The starting design is a nanobody modelled against a DUF4440 domain-containing protein from Hypocreales. It sits with its CDR2 and CDR3 loops against an acidic helix of the target and the loops on either side. All structures and binding effects described here are computed rather than measured, and they may be mistaken.

Target sequence: MGEPKKGTILARNKEGTLEASALLWRALTSDKPETFRKYVTKDAVLAEPDRRVYSPKTEPTLDEYIEDDYEPWTAYKIHGEPEFVEIDMMASALTYRVTAWKLKGGEMVATEGWCSSVFRQGPGGDWRCCCHHMAKI

Starting nanobody: EVQLVESGGGLVQAGGSLGLSCSASGLLVSLAGMGWYRQAPGKQREFVARISRRGYLEYADTVKGRFTISRDNAKNTVYLQMNSLKPEDTAVYYCSSRLPKGPRYWGQGTLVTVSS

Predicted structure:
């Protein structure tokens, strides 16, 4: 699919999706769990590079994971332009390559990965992440 | 060894109130996610309330507005205040704890019976 024409609904939704992806990564780099709740839906599913899945029905639950276990990335870089997919008028996905770093023992340790992030538009027109998968390379 | 001991259960009439306590040893409640679950006879254990390590509160929809979880770090104790009790609140109530990335621990339970 080509790039959406400027000013169309599809172009606006792509722009909203890209903004929501940036806000997702703000949550993923934040030590404040309330940032997660702003930009990630309550029913979301996170699949992490540690090969674990977190959702409202997992043990621990997603809420427990983000409140008690989560260690934020210190930095990240998205490589190139994310590949955008329109699922429908209120749902979208992005696929992209990322490098993310964590500080471990005084050293910045890089993880290379592929991400797929899925977004759903809420009643107020905001886009929030409802599924995020980071697969380690 | 982590030990959780619930107390405060008993018989109460519908519309009444009851306070439960959970005394912890072997961990600090200030460093753990703490919660209450309940199990009625013949039913699966269900989530009631949770307080995260950072103080974030979560409640099951069936108890919102009636139950309050709280924590006293100095006494290493977690509480569940139950108001406007209904017969369907009858269950064995279990305290739960989980250290970050750690296993979940359970208390022995305390019985709450709400008569109509």
């Amino acid at each position: 699919m080509g790039e959406p024409k400027k000013g169309t609904i599809l172009a606006r939704n792509k722009e909203g999706t890209l903004e929501a992806s940036a806000l997702l990564w703000r949550a993923l780099t934040s030590d404040k769990p309330e940032t997660f709740r702003k930009y990630v839906t309550k029913d979301a599913v996170l699949a992490e590079p540690d090969r674990r899945v977190y959702s409202p029905k997992t043990e621990p639950t997603l809420d427990e994971y983000i409140e008690d276990d989560y260690e934020p990335w210190t930095a990240y870089k998205i490589h190139g332009e994310p590949e955008f997919v329109e699922i429908d008028m209120m749902a979208s996905a992005l696929t992209y390559r990322v490098t993310a770093w964590k500080l471990k023992g005084g050293e910045m340790v890089a993880t290379e990965g592929w991400c797929s992030s899925v977004f759903r538009q809420g009643p107020g027109g905001d886009w929030r992440c409802c599924c995020h998968h980071m697969a380690k390379i | 060894e982590v030990q959780l001991v619930e107390s405060g259960g008993g018989l109460v009439q519908a519309g009444g109130s009851l306070g439960l306590s959970c005394s912890a040893s072997g961990l600090l409640v200030s460093l753990a996610g703490m919660g209450w679950y309940r199990q009625a006879p013949g039913k699966q254990r269900e989530f009631v309330a949770r307080i995260s390590r950072r103080g974030y509160l979560e409640y099951a929809d069936t108890v919102k507005g009636r139950f309050t979880i709280s924590r006293d770090n100095a006494k290493n104790t977690v509480y569940l205040q139950m108001n406007s009790l209904k017969p369907e609140d009858t269950a064995v109530y279990y305290c739960s704890s989980r250290l970050p990335k750690g296993p979940r621990y359970w208390g022995q339970g305390t019985l709450v019976t709400v008569s109509s």

Residues are numbered sequentially along each chain, not by an antibody scheme. In the binder's CDR2, R50 forms a salt bridge with target E64, S52 hydrogen-bonds to target E67, and R53 makes backbone-mediated hydrogen bonds with target D68. Binder R54 reaches the target backbone at D31 and E67 and rests on target P33. Binder Y56 lies against target R37 and E67, while binder E58 sits near the similarly charged target D63. In CDR3, R98 pairs with target D69, K101 with target E71, and R104 with target E59 and E64. Each mutant is built on the running best and compared with it, beginning with this design.

The first mutant, R53→K, is predicted to be harmless, with no real gain. Lysine keeps both hydrogen bonds with target D68 and also leans against it. Nearby, binder R54 trades its bond to the backbone of target E67 for a salt bridge with target E34. One long, positive side chain appears able to stand in for another here. The running best keeps R53.

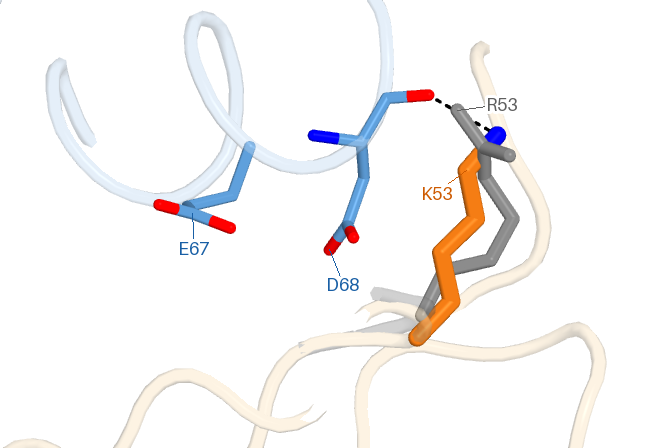
R53→K beside target E67 and D68, with the old side chain in gray, the new one in orange and the target's residues in blue. The close-ups each come from a single predicted structure, whose polar contacts are dashed; the description keeps to bonds found in a majority of the models.

P100→I makes little difference to predicted binding. This CDR3 proline only grazes target D68 and D69, and isoleucine does the same. A larger hydrophobic side chain probably has little to gain beside two aspartates, and the mutation is not retained.

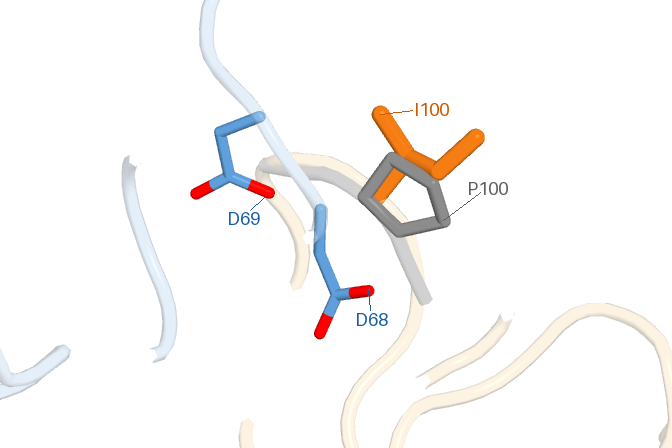
P100→I with target D68 and D69.

Together, R98→K + P100→D are predicted to be very harmful. Binder R98 had rested on target P60 while pairing with target D69, but the mutant cannot be placed reliably on the target. Lysine may fail to reproduce the reach and flat charged group of arginine, and the new aspartate may be repelled by target D68 and D69. The two effects cannot be separated, and both mutations are dropped.

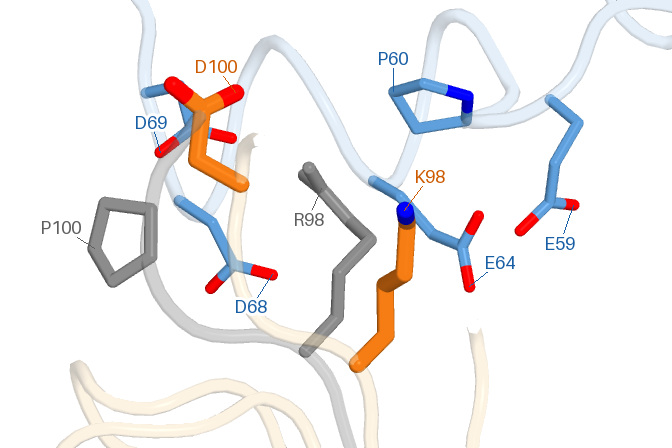
R98→K + P100→D with target E59, P60, E64, D68 and D69.

The pair S52→Y + E58→N is predicted to be helpful. Binder S52 touched only target E67, whereas tyrosine gives up that hydrogen bond and spreads across target D63, E64, E67 and D68. Even an acidic helix offers a ring something to lie on, since its side chains have carbon stems. Binder N58 only brushes target D63, but it removes a negative charge from beside it. Broader packing, less repulsion or both could explain the gain, which comes despite binder R54 losing its bond to the backbone of target E67. This mutant becomes the running best.

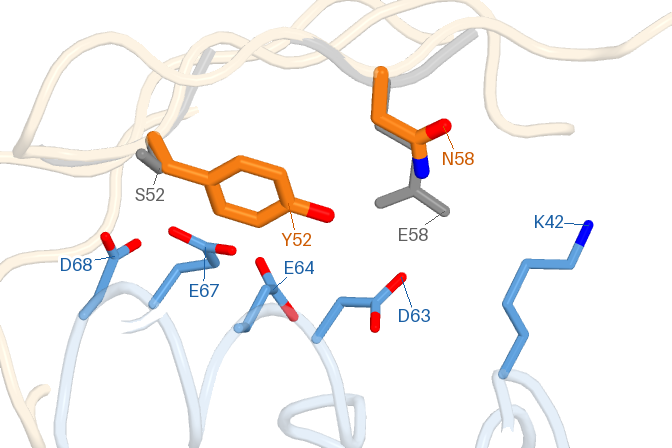
S52→Y + E58→N with target K42, D63, E64, E67 and D68.

With Y52→N, the predicted effect is severely harmful. Asparagine touches only target E67, bonding to its backbone, where the ring had covered four residues. Binder R50 and N58 gain polar contacts with target E67, and binder Y56 moves from target R37 to P33. Meanwhile, binder R53 loses a backbone hydrogen bond to target D68, and binder R54 comes off target P33. The new polar contacts apparently cannot replace the ring's broad packing. Because N58 is still present, this shows that Y52 matters in the running best, though it leaves the contribution of N58 open. Y52 stays.

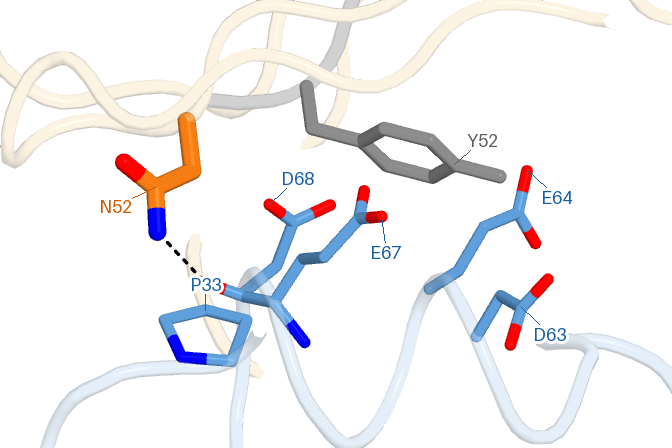
Y52→N with target P33, D63, E64, E67 and D68.

R50→Y + R54→D is predicted to do great harm. Binder Y50 lies on target D63, E64 and E67 and hydrogen-bonds to E67, but the salt bridge to E64 is gone. Binder D54 exchanges the contacts with target D31 and P33 for a salt bridge to target R37, and it lands near the negative target E34. The whole pose shifts: binder Y37 now bonds to target E64, binder Y52 leaves target E64 and D68 to touch target R37 and bond to D63, and binder R53 loses a backbone bond to target D68. Disturbing the fit of Y52 may be the cost, but neither mutation can be blamed alone. Neither is kept.

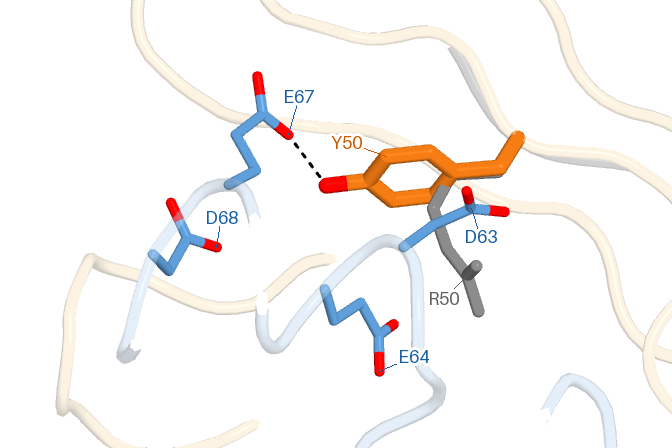
R50→Y with target D63, E64, E67 and D68, the old binder laid onto the new pose.

R54→T comes out as harmless in the prediction, though no better. The shorter threonine lets go of target D31 and P33 and instead touches and hydrogen-bonds to target E67, while binder R53 gains a bond to that residue's backbone. The long reach of arginine seems dispensable here. The running best is unchanged.

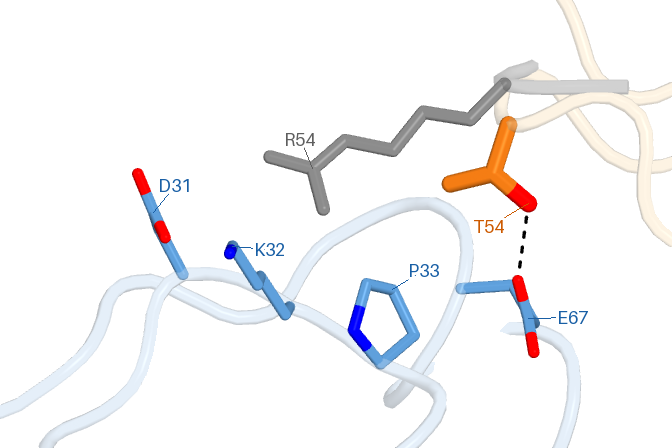
R54→T with target D31, K32, P33 and E67.

For G33→Y + R50→N, the prediction is strongly harmful. Binder G33, in CDR1, had scarcely reached target D68, and the tyrosine now presses on target E64 and hydrogen-bonds to it. Binder N50 has no stable contact in place of arginine's salt bridge and packing with E64, and binder K101 no longer rests on target E71. The added bulk may crowd the interface, or the shorter side chain at 50 may leave a gap. The pair does not distinguish these causes, and it is discarded.

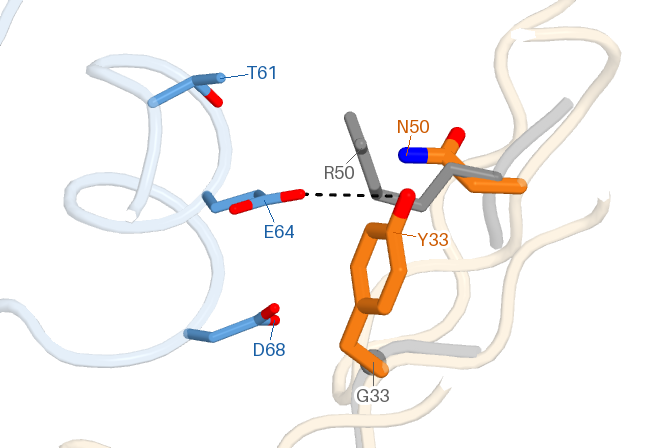
G33→Y + R50→N with target T61, E64 and D68.

On its own, R50→I is predicted to be harmless. Isoleucine still lies against target E64 but cannot form a salt bridge, which suggests that the charge at 50 is not essential when packing remains. Loss of that bridge alone is therefore an unlikely explanation for the two earlier mutants that altered R50. With no gain, the running best keeps arginine.

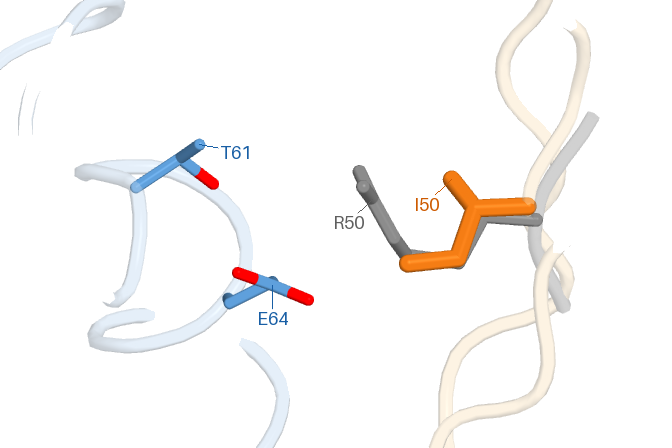
R50→I with target T61 and E64.

R54→G is predicted to be helpful. Arginine's bond to the backbone of target D31 and its contact with target P33 disappear, and glycine makes no lasting contact of its own, so the contacts do not explain the gain. Glycine can adopt backbone angles that are difficult for arginine, threonine or aspartate, which might let CDR2 settle more comfortably. G54 joins Y52 and N58 in the running best.

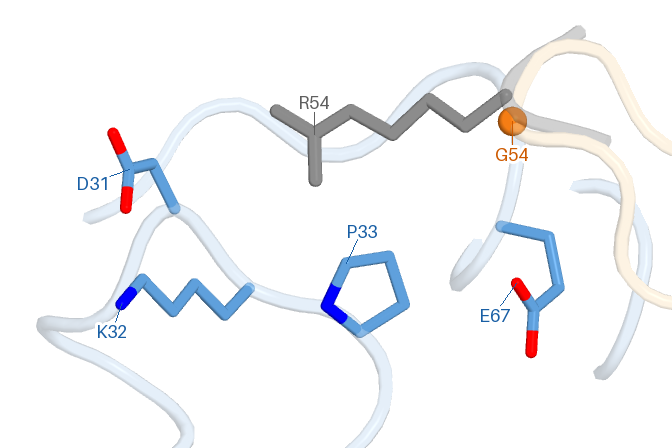
R54→G with target D31, K32, P33 and E67.

The charge reversal R53→E is predicted to be highly harmful. Binder R53 had hydrogen-bonded with target D68, and the mutant has no dependable binding position. Although those bonds involve backbone atoms, the side chain evidently matters. Since lysine was tolerated earlier, repulsion between glutamate and the acidic helix is a likely cause. R53 remains.

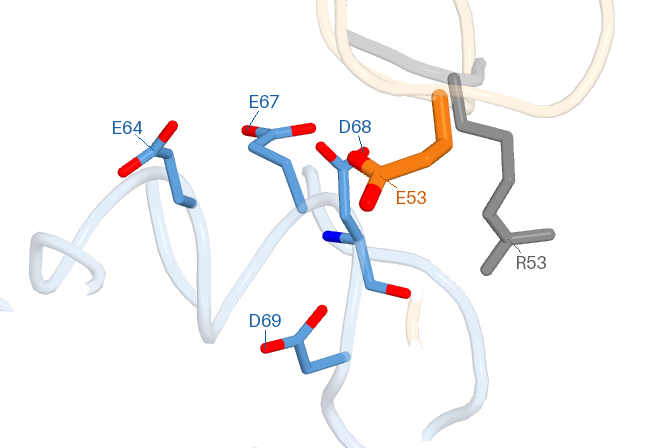
R53→E with target E64, E67, D68 and D69, the mutant laid onto the earlier design's pose.

In CDR3, R98→Y does serious harm to predicted binding. Arginine had combined packing on target P60 with a salt bridge to target D69, and with tyrosine no trustworthy pose emerges. A ring could in principle stack on proline, but it cannot supply the positive charge. The mutation is set aside.

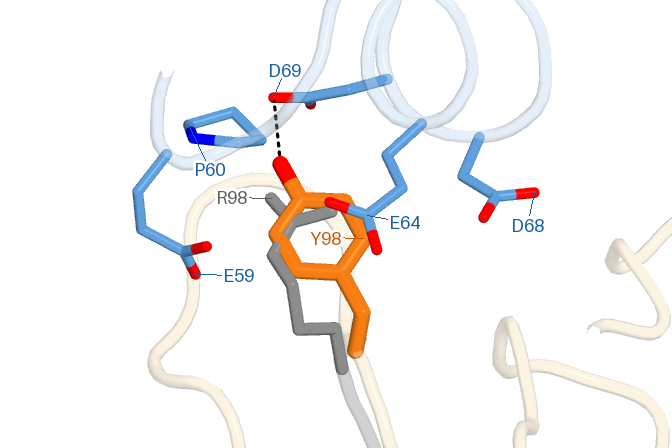
R98→Y with target E59, P60, E64, D68 and D69.

R104→E is also predicted to be very harmful. Binder R104 had bridged target E59 and E64, and the mutant's placement is too uncertain to read new contacts from. In the old pose, glutamate would presumably turn two attractions into repulsions. The running best keeps R104.

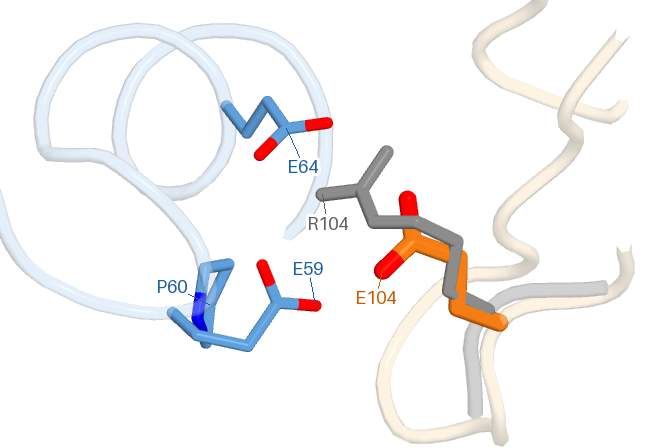
R104→E with target E59, P60 and E64, the mutant laid onto the earlier design's pose.

The predicted effect of R98→F is sharply harmful. Arginine's contacts with target P60 and D69 again give way to an undefined pose. Phenylalanine lacks tyrosine's hydroxyl, so that group is unlikely to have been the problem. Losing arginine is the common feature of all three mutants at 98, including the double mutant with lysine. R98 stays.

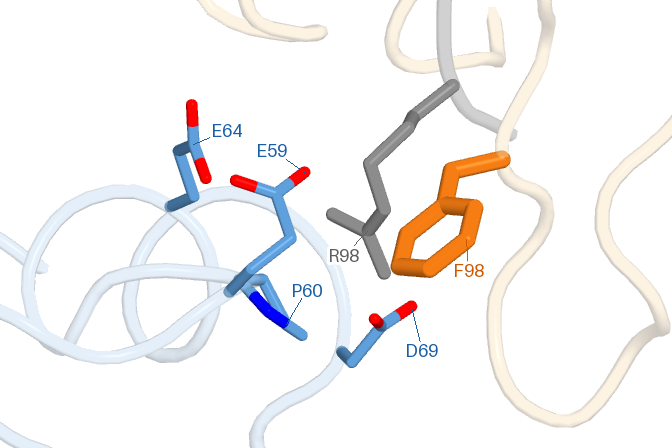
R98→F with target E59, P60, E64 and D69.

R104→G, which removes the side chain, is predicted to be severely harmful. Glycine cannot form the salt bridges to target E59 and E64, and the binder finds no convincing position. No negative charge is added this time, so avoiding repulsion seems insufficient: the bridges themselves probably matter, although extra loop flexibility could also contribute. The mutation is not carried forward.

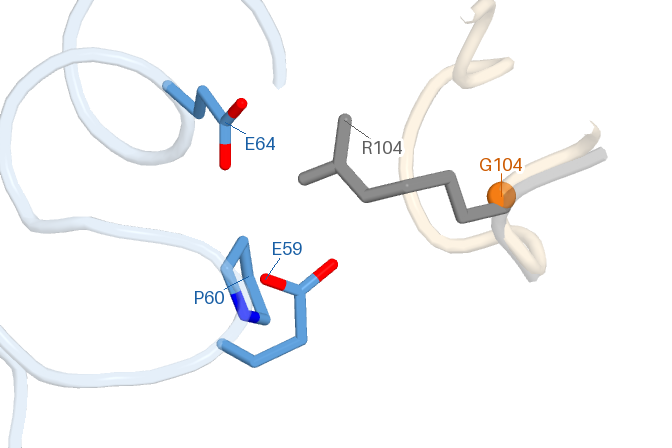
R104→G with target E59, P60 and E64.

Y56→F is predicted to be harmless, leaving binding about where it was. Phenylalanine lies against target R37 and E67 just as tyrosine does, suggesting that the ring provides the contact and the hydroxyl adds little. The running best keeps Y56.

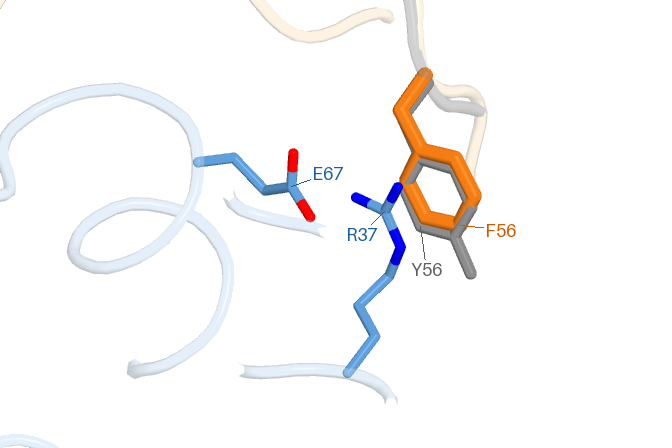
Y56→F with target R37 and E67.

The best design overall carries S52→Y + R54→G + E58→N, all in CDR2. It is predicted to bind better than the starting nanobody, and its interface is modelled with confidence.

Final nanobody: EVQLVESGGGLVQAGGSLGLSCSASGLLVSLAGMGWYRQAPGKQREFVARIYRGGYLNYADTVKGRFTISRDNAKNTVYLQMNSLKPEDTAVYYCSSRLPKGPRYWGQGTLVTVSS

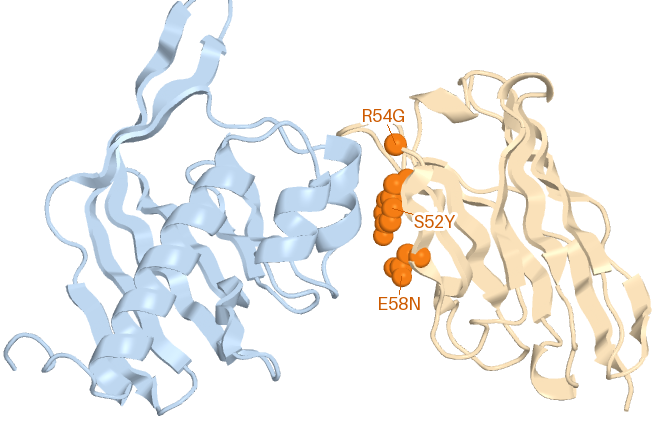
The whole final complex, with the target in pale blue, the binder in pale orange and the side chains that differ from the start as orange spheres.

Against this target, the predictions favor a binder that brings well-placed positive charges to the acidic stretch from E59 to E71. Arginine is preferred at binder 98, facing target P60 and D69, and at binder 104, between target E59 and E64. Binder 53 accepts arginine or lysine beside target D68. Binder K101 also contacts target D69 and E71, though no mutant tests it. Alongside these charges, the predictions favor tyrosine at binder 52, lying broadly across the helix.

Other binder positions allow more choice. Either tyrosine or phenylalanine serves at 56, and either arginine or isoleucine can rest on target E64 from 50. Glycine does best of the residues tried at 54, and neutral asparagine suits 58, although its separate benefit is untested. The predictions argue against replacing the arginines at 98 and 104, exchanging the ring at 52 for a small polar side chain, or adding acidic residues that face the acidic patch, most clearly at 53 and 104. Tyrosine at 33 or 50, asparagine at 50 and aspartate at 54 or 100 also deserve caution, but each appears only as one half of a harmful pair.